The site on this target, a DUF2513 domain-containing protein from Haematobacter missouriensis, posed a mixed chemical problem. Nonpolar side chains lay among acidic and basic ones, so a binder had to cover greasy surface while accommodating the charges beside it.

Target sequence: MKERRCEAWTCCDSLALPPSLVSRLRWSETMKKDDECFRQLMFELEAGEDWVHYISLDEGDYASEKRYYHALMLADAGALEVSGKHSDHFRIRDQGYTLLAVMRDANAWGKVKAGAKAAGGYGARALLAAAEAYAVARVKQHLGLPLS

Starting design, a 93-residue helical minibinder: SEEELEREVDSWQFDLETLLALARRDPERYAGLFPAAVRRIAPPGDPEAEALIAYMRDALESGRRLGPRERREFRRIIRAFVRARLERRRAAS

The predicted pose of the binder on its target:
């Protein structure tokens, strides 16, 4: 969807939609999860020296909003822990490191994305569940542990 | 080669972190498995294997989450274990 600047002539009697409704429609139309946004965000968090990372929500900046809400989706799924007065401090949980390990291996990442989609799941919760199932099956096979 | 080493270290770190996470969530089922698994594939008394087991046991018993600093330390211990294992394989061929 093209982002447009305000039309040069916003006349009250010719407005099709109020500006606040247009903003809400944009967000409701862009509720899609972006798997590569999840992947890049996790890599960025892993590269940091600190336990806790600040991810600000800059309202009106689409890239900032997309990044912030993807971090919240990962937190809701259990891959990240969110904290702070404004819910803007993030740290990676143990389950998040499992997801990262999958994400670093392009073949594993491809299989996990396909598995989450095939199971009818979408978003961070489905990816995390598929990544954990993949990792558990792999470690049991690699280390000779009982399956299931 | 150093490339082979880092690939093996990546693979081992993936599996050992997964096993540690499983042991934290279900200790009755998984907590005893990582010492047994590591000892199965290492010579008796291998100092790198015992250091790895000790690290994992401490991480599990303390309940501490492994932040970036702790994960780098874990990787260093894993690398020592993997390097010793690769050297033994080359010496046995």
């Amino acid at each position: 969807m093209k982002e447009r600047r305000c039309e040069a002539w916003t006349c009250c009697d010719s407005l099709a939609l109020p500006p606040s409704l247009v903003s809400r429609l944009r967000w409701s139309e862009t509720m899609k999860k972006d798997d590569e946004c999840f992947r890049q965000l996790m890599f960025e968090l892993e590269a940091g020296e600190d336990w806790v990372h600040y991810i600000s929500l800059d309202e009106g900046d689409y890239a900032s909003e997309k990044r912030y809400y993807h971090a919240l989706m990962l937190a809701d799924a259990g891959a990240l822990e969110v904290s702070g007065k404004h819910s803007d401090h993030f740290r990676i949980r143990d389950q998040g490191y499992t997801l990262l390990a999958v994400m670093r291996d392009a073949n594993a990442w491809g299989k996990v994305k396909a598995g989450a989609k095939a199971a009818g799941g979408y978003g961070a919760r489905a990816l995390l569940a598929a990544a954990e199932a993949y990792a558990v099956a792999r470690v049991k096979q690699h280390l000779g542990l009982p399956l299931s | 080669s150093e490339e082979e080493l880092e690939r093996e270290v990546d693979s081992w770190q993936f599996d050992l972190e997964t096993l540690l996470a499983l042991a934290r969530r279900d200790p009755e089922r998984y907590a005893g498995l990582f010492p047994a698994a590591v000892r199965r594939i290492a010579p008796p008394g291998d100092p790198e294997a015992e250091a790895l087991i000790a690290y994992m046991r401490d991480a599990l018993e303390s309940g501490r989450r492994l932040g970036p600093r702790e994960r780098r330390e874990f990787r260093r211990i894993i690398r020592a274990f993997v390097r010793a294992r690769l050297e033994r394989r080359r010496a046995a061929s």

Binder helix 1 ran along the target's A135, R138, V139 and H142, helix 2 reached its L143 and L145, and helix 4 and the preceding loop lay by its W51. Each mutant was made from the baseline, meaning the best design up to that point, and compared with it. All structures and effects here came from a prediction model, and real binding may differ.

## Mutant 1: L19W, R65P, E70H

Binder L19 grazed the target's V139, L143 and L145, and E70 grazed its W51. R65 rested on W51, close to the target's like-charged R91. As a variant of the starting design, the triple mutant was a weaker predicted binder and was dropped.

W19 packed against all three nonpolar residues, P65 stayed on W51, and H70 made no lasting contact. Fuller packing and the removal of a likely repulsion did not add up to a gain, though no single mutation could be blamed.

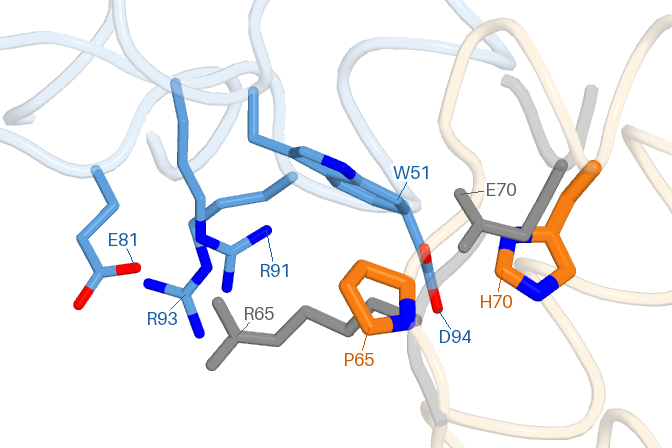
R65P and E70H near target W51, R91 and D94, with old side chains gray, new ones orange and target residues blue. Throughout, dashed lines are the polar contacts of just the one model drawn; the text follows the consensus of the predictions, so the two can differ.

## Mutant 2: A21N

Binder A21, on helix 1, only brushed the target's D94. Against the target, A21N made for a better predicted binder and became the baseline.

N21 packed on D94 and hydrogen-bonded to its backbone, although binder W12 lost contact with target H142. A small amide probably suited this polar spot because it reached a partner that a methyl group could not bond with.

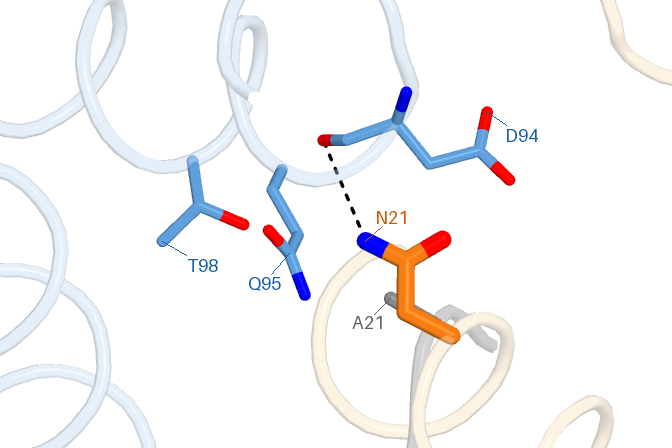
A21N beside target D94, Q95 and T98.

## Mutant 3: L19H, R29S, R71L

Binder L19 lay against target V139 and L145, while R29 had no steady partner. R71 packed on target Y97, near the like-charged R104. Predicted binding was greatly diminished, and the baseline stood.

The model could not place this mutant with confidence. A polar histidine on a greasy patch may have been costly, as may the loss of arginine's reach at 71, but these effects were not separated.

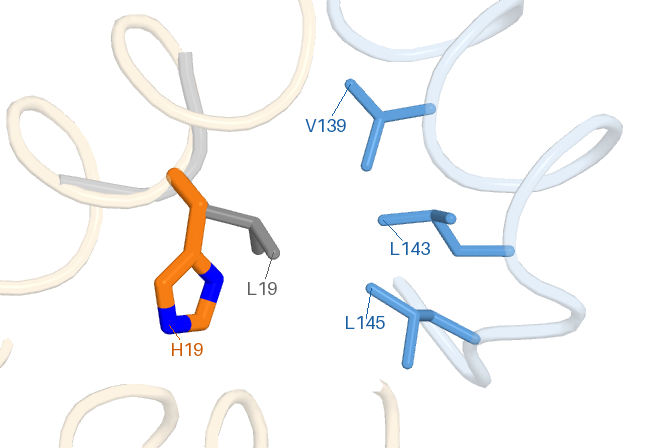
L19H, overlaid on the baseline's pose, with target V139, L143 and L145.

## Mutant 4: G67M, R71F

Binder G67, in the loop before helix 4, skimmed target W51, and R71 lay on target Y97. The pair came out as strongly affinity-lowering in the prediction and was discarded.

Again no reliable binding mode emerged. Both mutants that put a hydrophobe at 71 had fared very badly, hinting that the arginine mattered despite the nearby positive charge. Losing the loop glycine's flexibility was also a plausible cause.

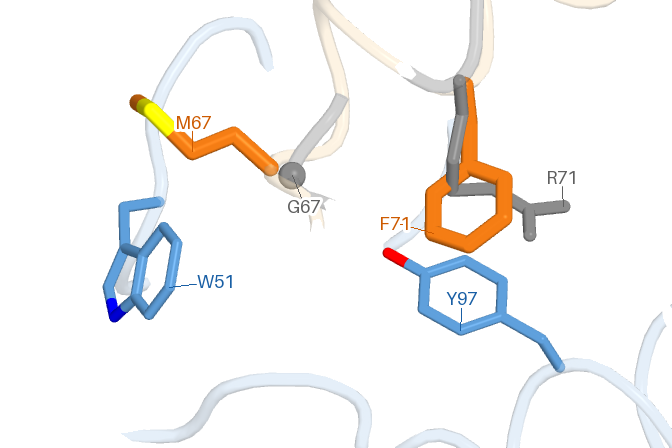
R71F and G67M with target W51 and Y97.

## Mutant 5: T18V

Binder T18 sat against target A135 and V139. With T18V, the design was expected to bind less readily, so threonine stayed.

V18 kept the same partners, and contacts appeared elsewhere, including a salt bridge from binder R65 to target D94. Swapping a hydroxyl for a methyl looked chemically sensible on this nonpolar surface, and the contacts did not explain the decline.

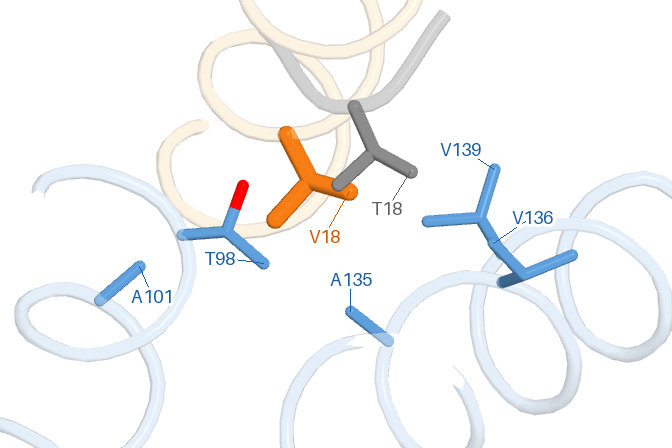
T18V among target T98, A101, A135 and V139.

## Mutant 6: E70Q

Binder E70, on helix 4, had no steady target contact in this baseline. The E70Q variant was predicted to be about as effective a binder and was not adopted.

Q70 found no partner either, and binder L22 lost contact with target V136. The charge at 70 apparently mattered little.

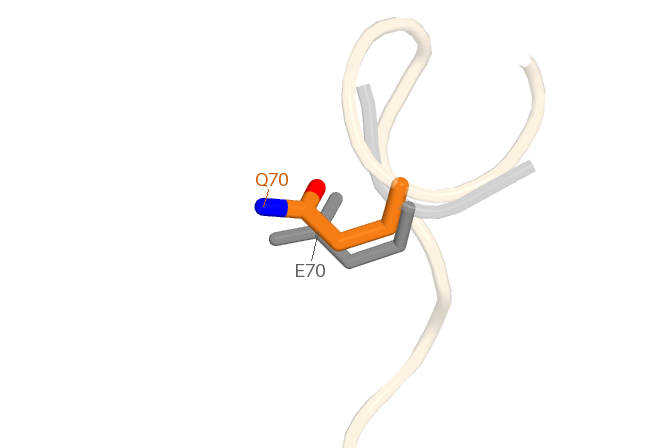
E70Q, with no target residue near enough to be drawn.

## Mutant 7: S11A

Binder S11 hydrogen-bonded to target R138. S11A made for a worse binder in the model, and serine was retained.

A11 still bonded to R138 through its backbone. The missing hydroxyl may have mattered in this setting, where binder D15 also engaged that arginine.

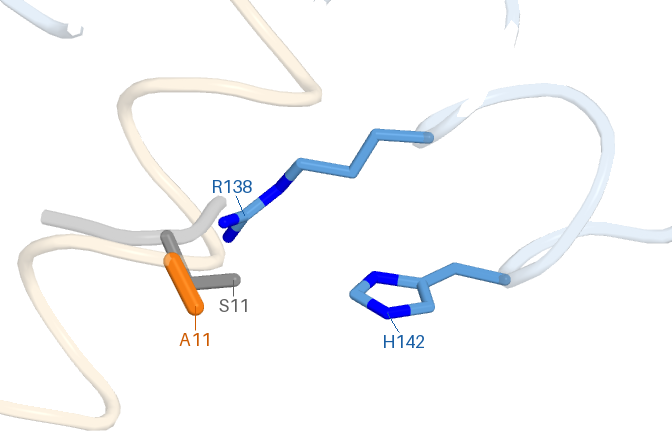
S11A next to target R138 and H142.

## Mutant 8: D15S, R29M, P35E

Binder D15 formed a salt bridge with target R138, packed on V139 and hydrogen-bonded to H142. R29 and P35, both in helix 2, had no steady target contacts. Predicted binding was enhanced, and all three mutations entered the baseline.

S15 kept the bond to H142 but gave up the salt bridge, and binder S11 also lost its bond to R138. Binder W12 regained H142, and R24 settled on target D94. M29 and E35 stayed off the interface. Serine may have been cheaper to bury than a carboxylate, or replacing proline may have steadied helix 2. Either way, the salt bridge was dispensable in this combination.

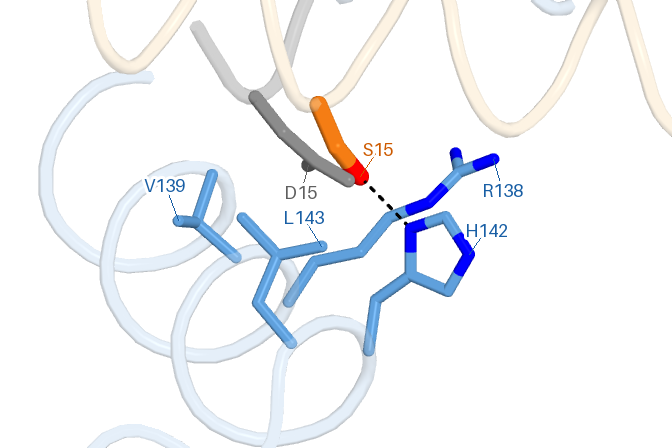
D15S with target R138, V139, H142 and L143.

## Mutant 9: L16N, E17L, L19G

Binder L16 had no steady target contact, E17 formed a salt bridge with target R104, and L19 packed on target V139. The model marked this combination as severely affinity-lowering, and it was set aside.

No trustworthy pose remained. The mutant removed a charge pair and a nonpolar contact while adding two poor helix formers, asparagine and glycine, so several causes were plausible.

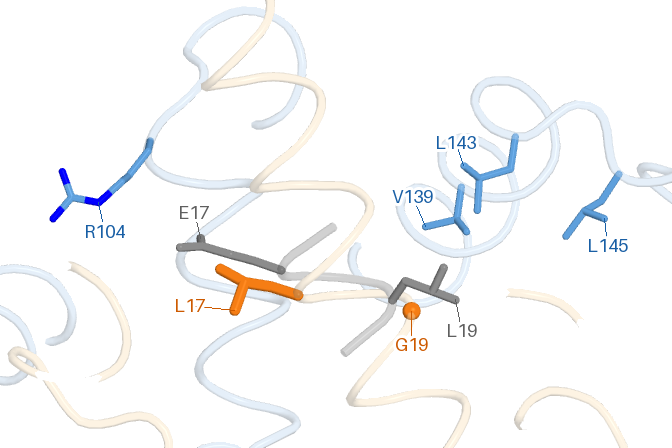
L19G and E17L with target R104, V139, L143 and L145.

## Mutant 10: T18V

Binder T18 still rested on target A135 and V139, now in a baseline carrying D15S, R29M and P35E. With valine there, the design was predicted to bind more readily, and T18V was carried forward.

The partners did not change, yet the result was the opposite of mutant 5. Valine's match to the nonpolar surface could therefore be only part of the explanation. Perhaps S15, one helical turn away, let it seat better than D15 had, although the contacts did not show this.

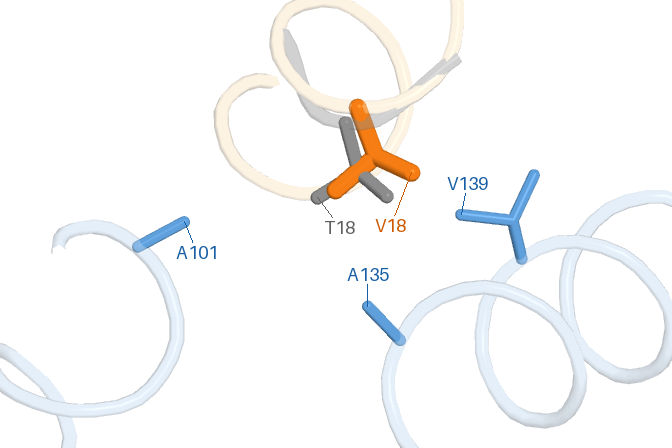
T18V against target A101, A135 and V139.

## Mutant 11: E17K

Binder E17 was paired with target R104. As a variant of the baseline, E17K was a weaker predicted binder and was not kept.

K17 had no stable partner, and a new hydrogen bond from binder R71 to the backbone of target E46 did not compensate. This lone charge reversal suggested that the salt bridge to R104 was useful.

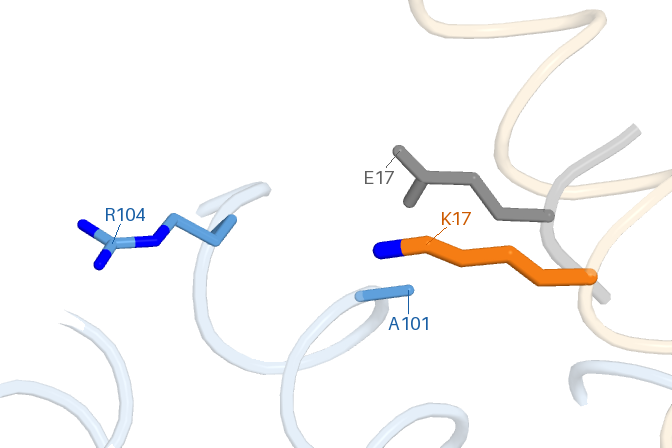
E17K near target A101 and R104.

## Mutant 12: L19F

Binder L19 packed on target V139. L19F made for a worse predicted binder, so leucine remained.

F19 reached target L143 and L145 as well, but binder F14 and S15 came off V139, and R24 came off target D94. The ring probably won its own contacts by displacing its neighbors. That fitted the tryptophan result in mutant 1, and here the mutation was tested alone.

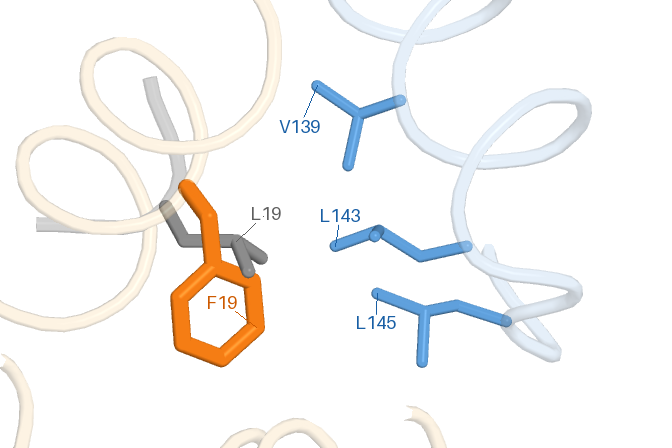
L19F with target V139, L143 and L145.

## Mutant 13: V18T, N21A

These mutations restored two starting residues. Binder V18 packed on target A135 and V139, while N21 at this stage only lightly touched target D94, Y97 and T98. Computed binding was diminished, and the baseline kept V18 and N21.

T18 held the same partners, and A21 grazed D94 and T98. Binder F14 lost target V139, and R65 lost a salt bridge to target D94. The result agreed with the earlier gains at both positions without showing which reversion cost more.

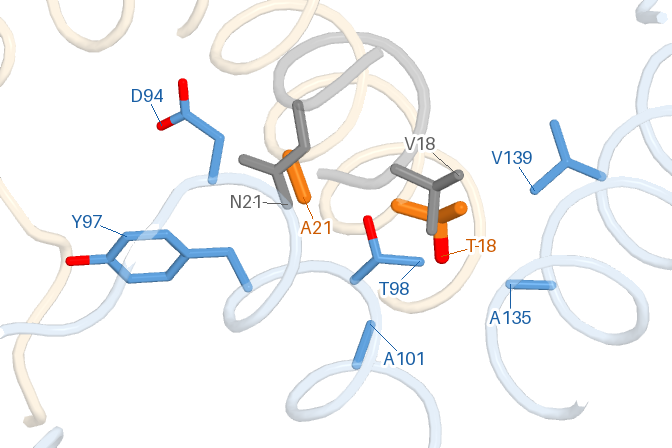
V18T and N21A with target D94, T98, A135 and V139.

## Mutant 14: S11A, A59L

Binder S11 now merely brushed target R138 and H142, and A59 in helix 3 had no steady target contact. The pair was predicted to be affinity-enhancing and joined the baseline.

A11 grazed H142, and L59 remained off the interface. Binder L19 gained target L145 and L147, and Y30 also gained L147, while L22 and L33 lost packing. Unlike in mutant 7, the serine had no hydrogen bond to R138 to lose, which may have made alanine acceptable. L59 might have helped through the binder's own fold, so the credit could not be assigned.

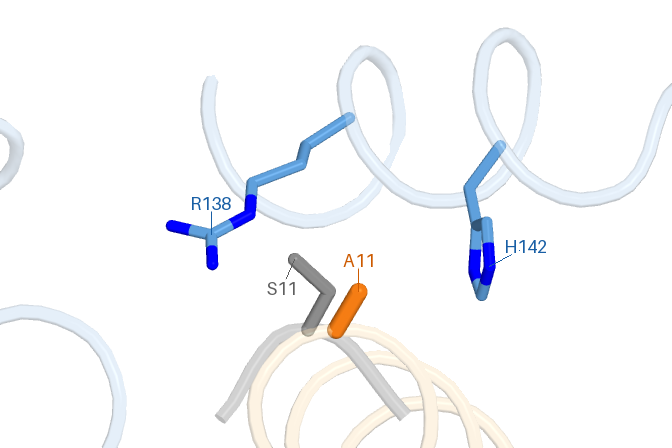
S11A beside target R138 and H142.

## Mutant 15: L33I

Binder L33, on helix 2, made glancing contact with target L145 and L147. With L33I, the design was expected to bind much as before, and the baseline was unchanged.

I33 packed on both leucines, and binder R25 picked up target Q95. Either aliphatic shape seemed adequate here, and closer contact brought no clear benefit.

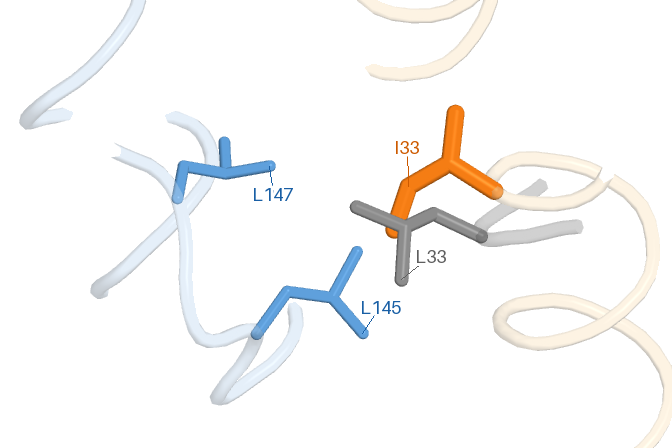
L33I with target L145 and L147.

## Mutant 16: A11R, Y30H, R64M

Binder A11 grazed target H142, Y30 packed on target L147, and R64 had no steady partner. This variant was a weaker predicted binder than the baseline and was rejected.

R11 packed on H142, H30 only skimmed L147, and M64 stayed clear of the target. Reduced cover of L147, or a positive charge introduced near target R138, could have been responsible.

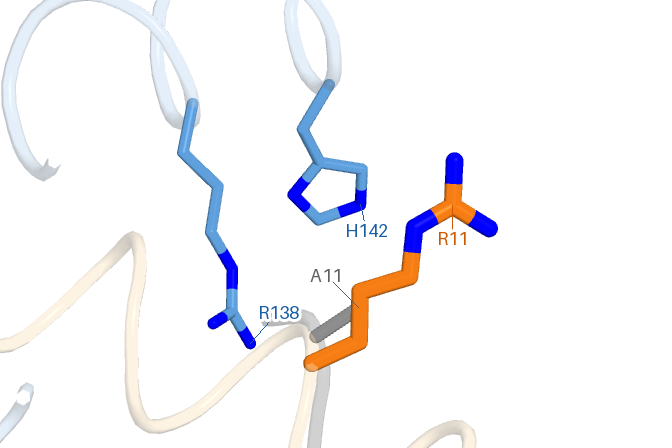
A11R near target R138 and H142.

## Mutant 17: A11T, R25E, L66Y

Binder A11 brushed target H142, and L66 brushed target Y97. R25 packed on target D94 and formed a salt bridge with E132. Together the mutations made for a worse modelled binder, and none was kept.

T11 packed on H142, and the backbone of Y66 hydrogen-bonded to Y97. E25, however, sat close to the like-charged E132. Turning attraction into repulsion was the likeliest cause, though it was not tested alone.

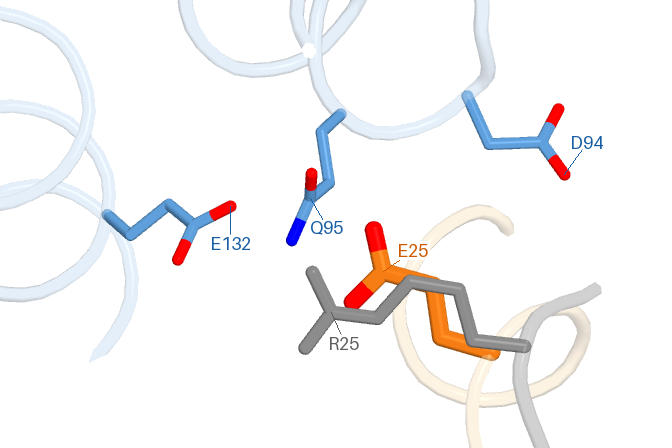
R25E with target D94, Q95 and E132.

## Mutant 18: A11Y, F14Y, N21Y

Binder A11 lightly touched target H142. F14 nestled among the target's A101, V102, Y134, A135, R138 and V139, while N21 packed on its D94 and hydrogen-bonded to T98. Predicted binding was sharply diminished, and the baseline held.

The binder shifted on the target. Y14 kept only A101 of the old partners and hydrogen-bonded to target E46 and R104, while binder E17 lost its salt bridge. Y11 packed on target R138 and H142, and Y21 lay on D94 and Q95 and bonded to E132. The largely nonpolar pocket may have had no place for a hydroxyl, but the bulk added at 11 and 21 could also have moved the helix.

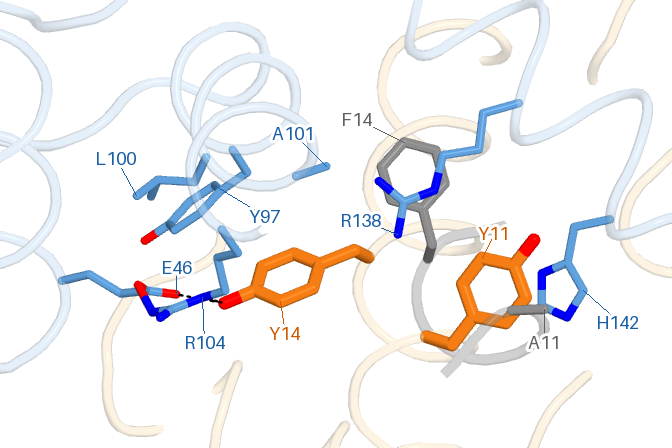
F14Y and A11Y with target E46, A101, R104, R138 and H142.

## What the predictions favored

The best design overall was mutant 14, carrying S11A, D15S, T18V, A21N, R29M, P35E and A59L. It was predicted to bind far better than the start, with a confidently modelled interface.

Final sequence: SEEELEREVDAWQFSLEVLLNLARRDPEMYAGLFEAAVRRIAPPGDPEAEALIAYMRDLLESGRRLGPRERREFRRIIRAFVRARLERRRAAS

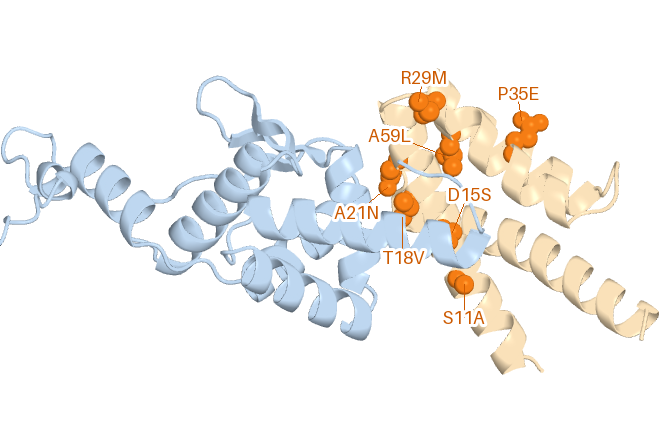
The final complex, with the target pale blue, the binder pale orange and side chains that differ from the start as orange spheres.

The predictions favored a nonpolar core on binder helix 1: phenylalanine at 14 in the pocket around target A101 and Y134, valine at 18 on A135 and V139, and leucine at 19 on V139, L145 and L147. Binder W12 covered target H142 and L143, while Y30, A37 and R40 held the stretch from L143 to L147. Small residues served at 11 and 15, with S15 bonding to target H142, but A11 and V18 appeared in improved designs only once the D15S set was present.

Around that core, the model favored an acid at 17 for target R104, a small amide at 21 for D94 and T98, and a base at 25 for E132. Binder R65, P68 and R71 stayed as they began, covering target E46 to W51 and R104. The predictions argued against an aromatic ring at 19 and charge reversal at 17. Less certainly, since these came with other mutations, they also disfavored an acid at 25, histidine or glycine at 19, tyrosine at 14 or 21, larger residues at 11 and hydrophobes at 71.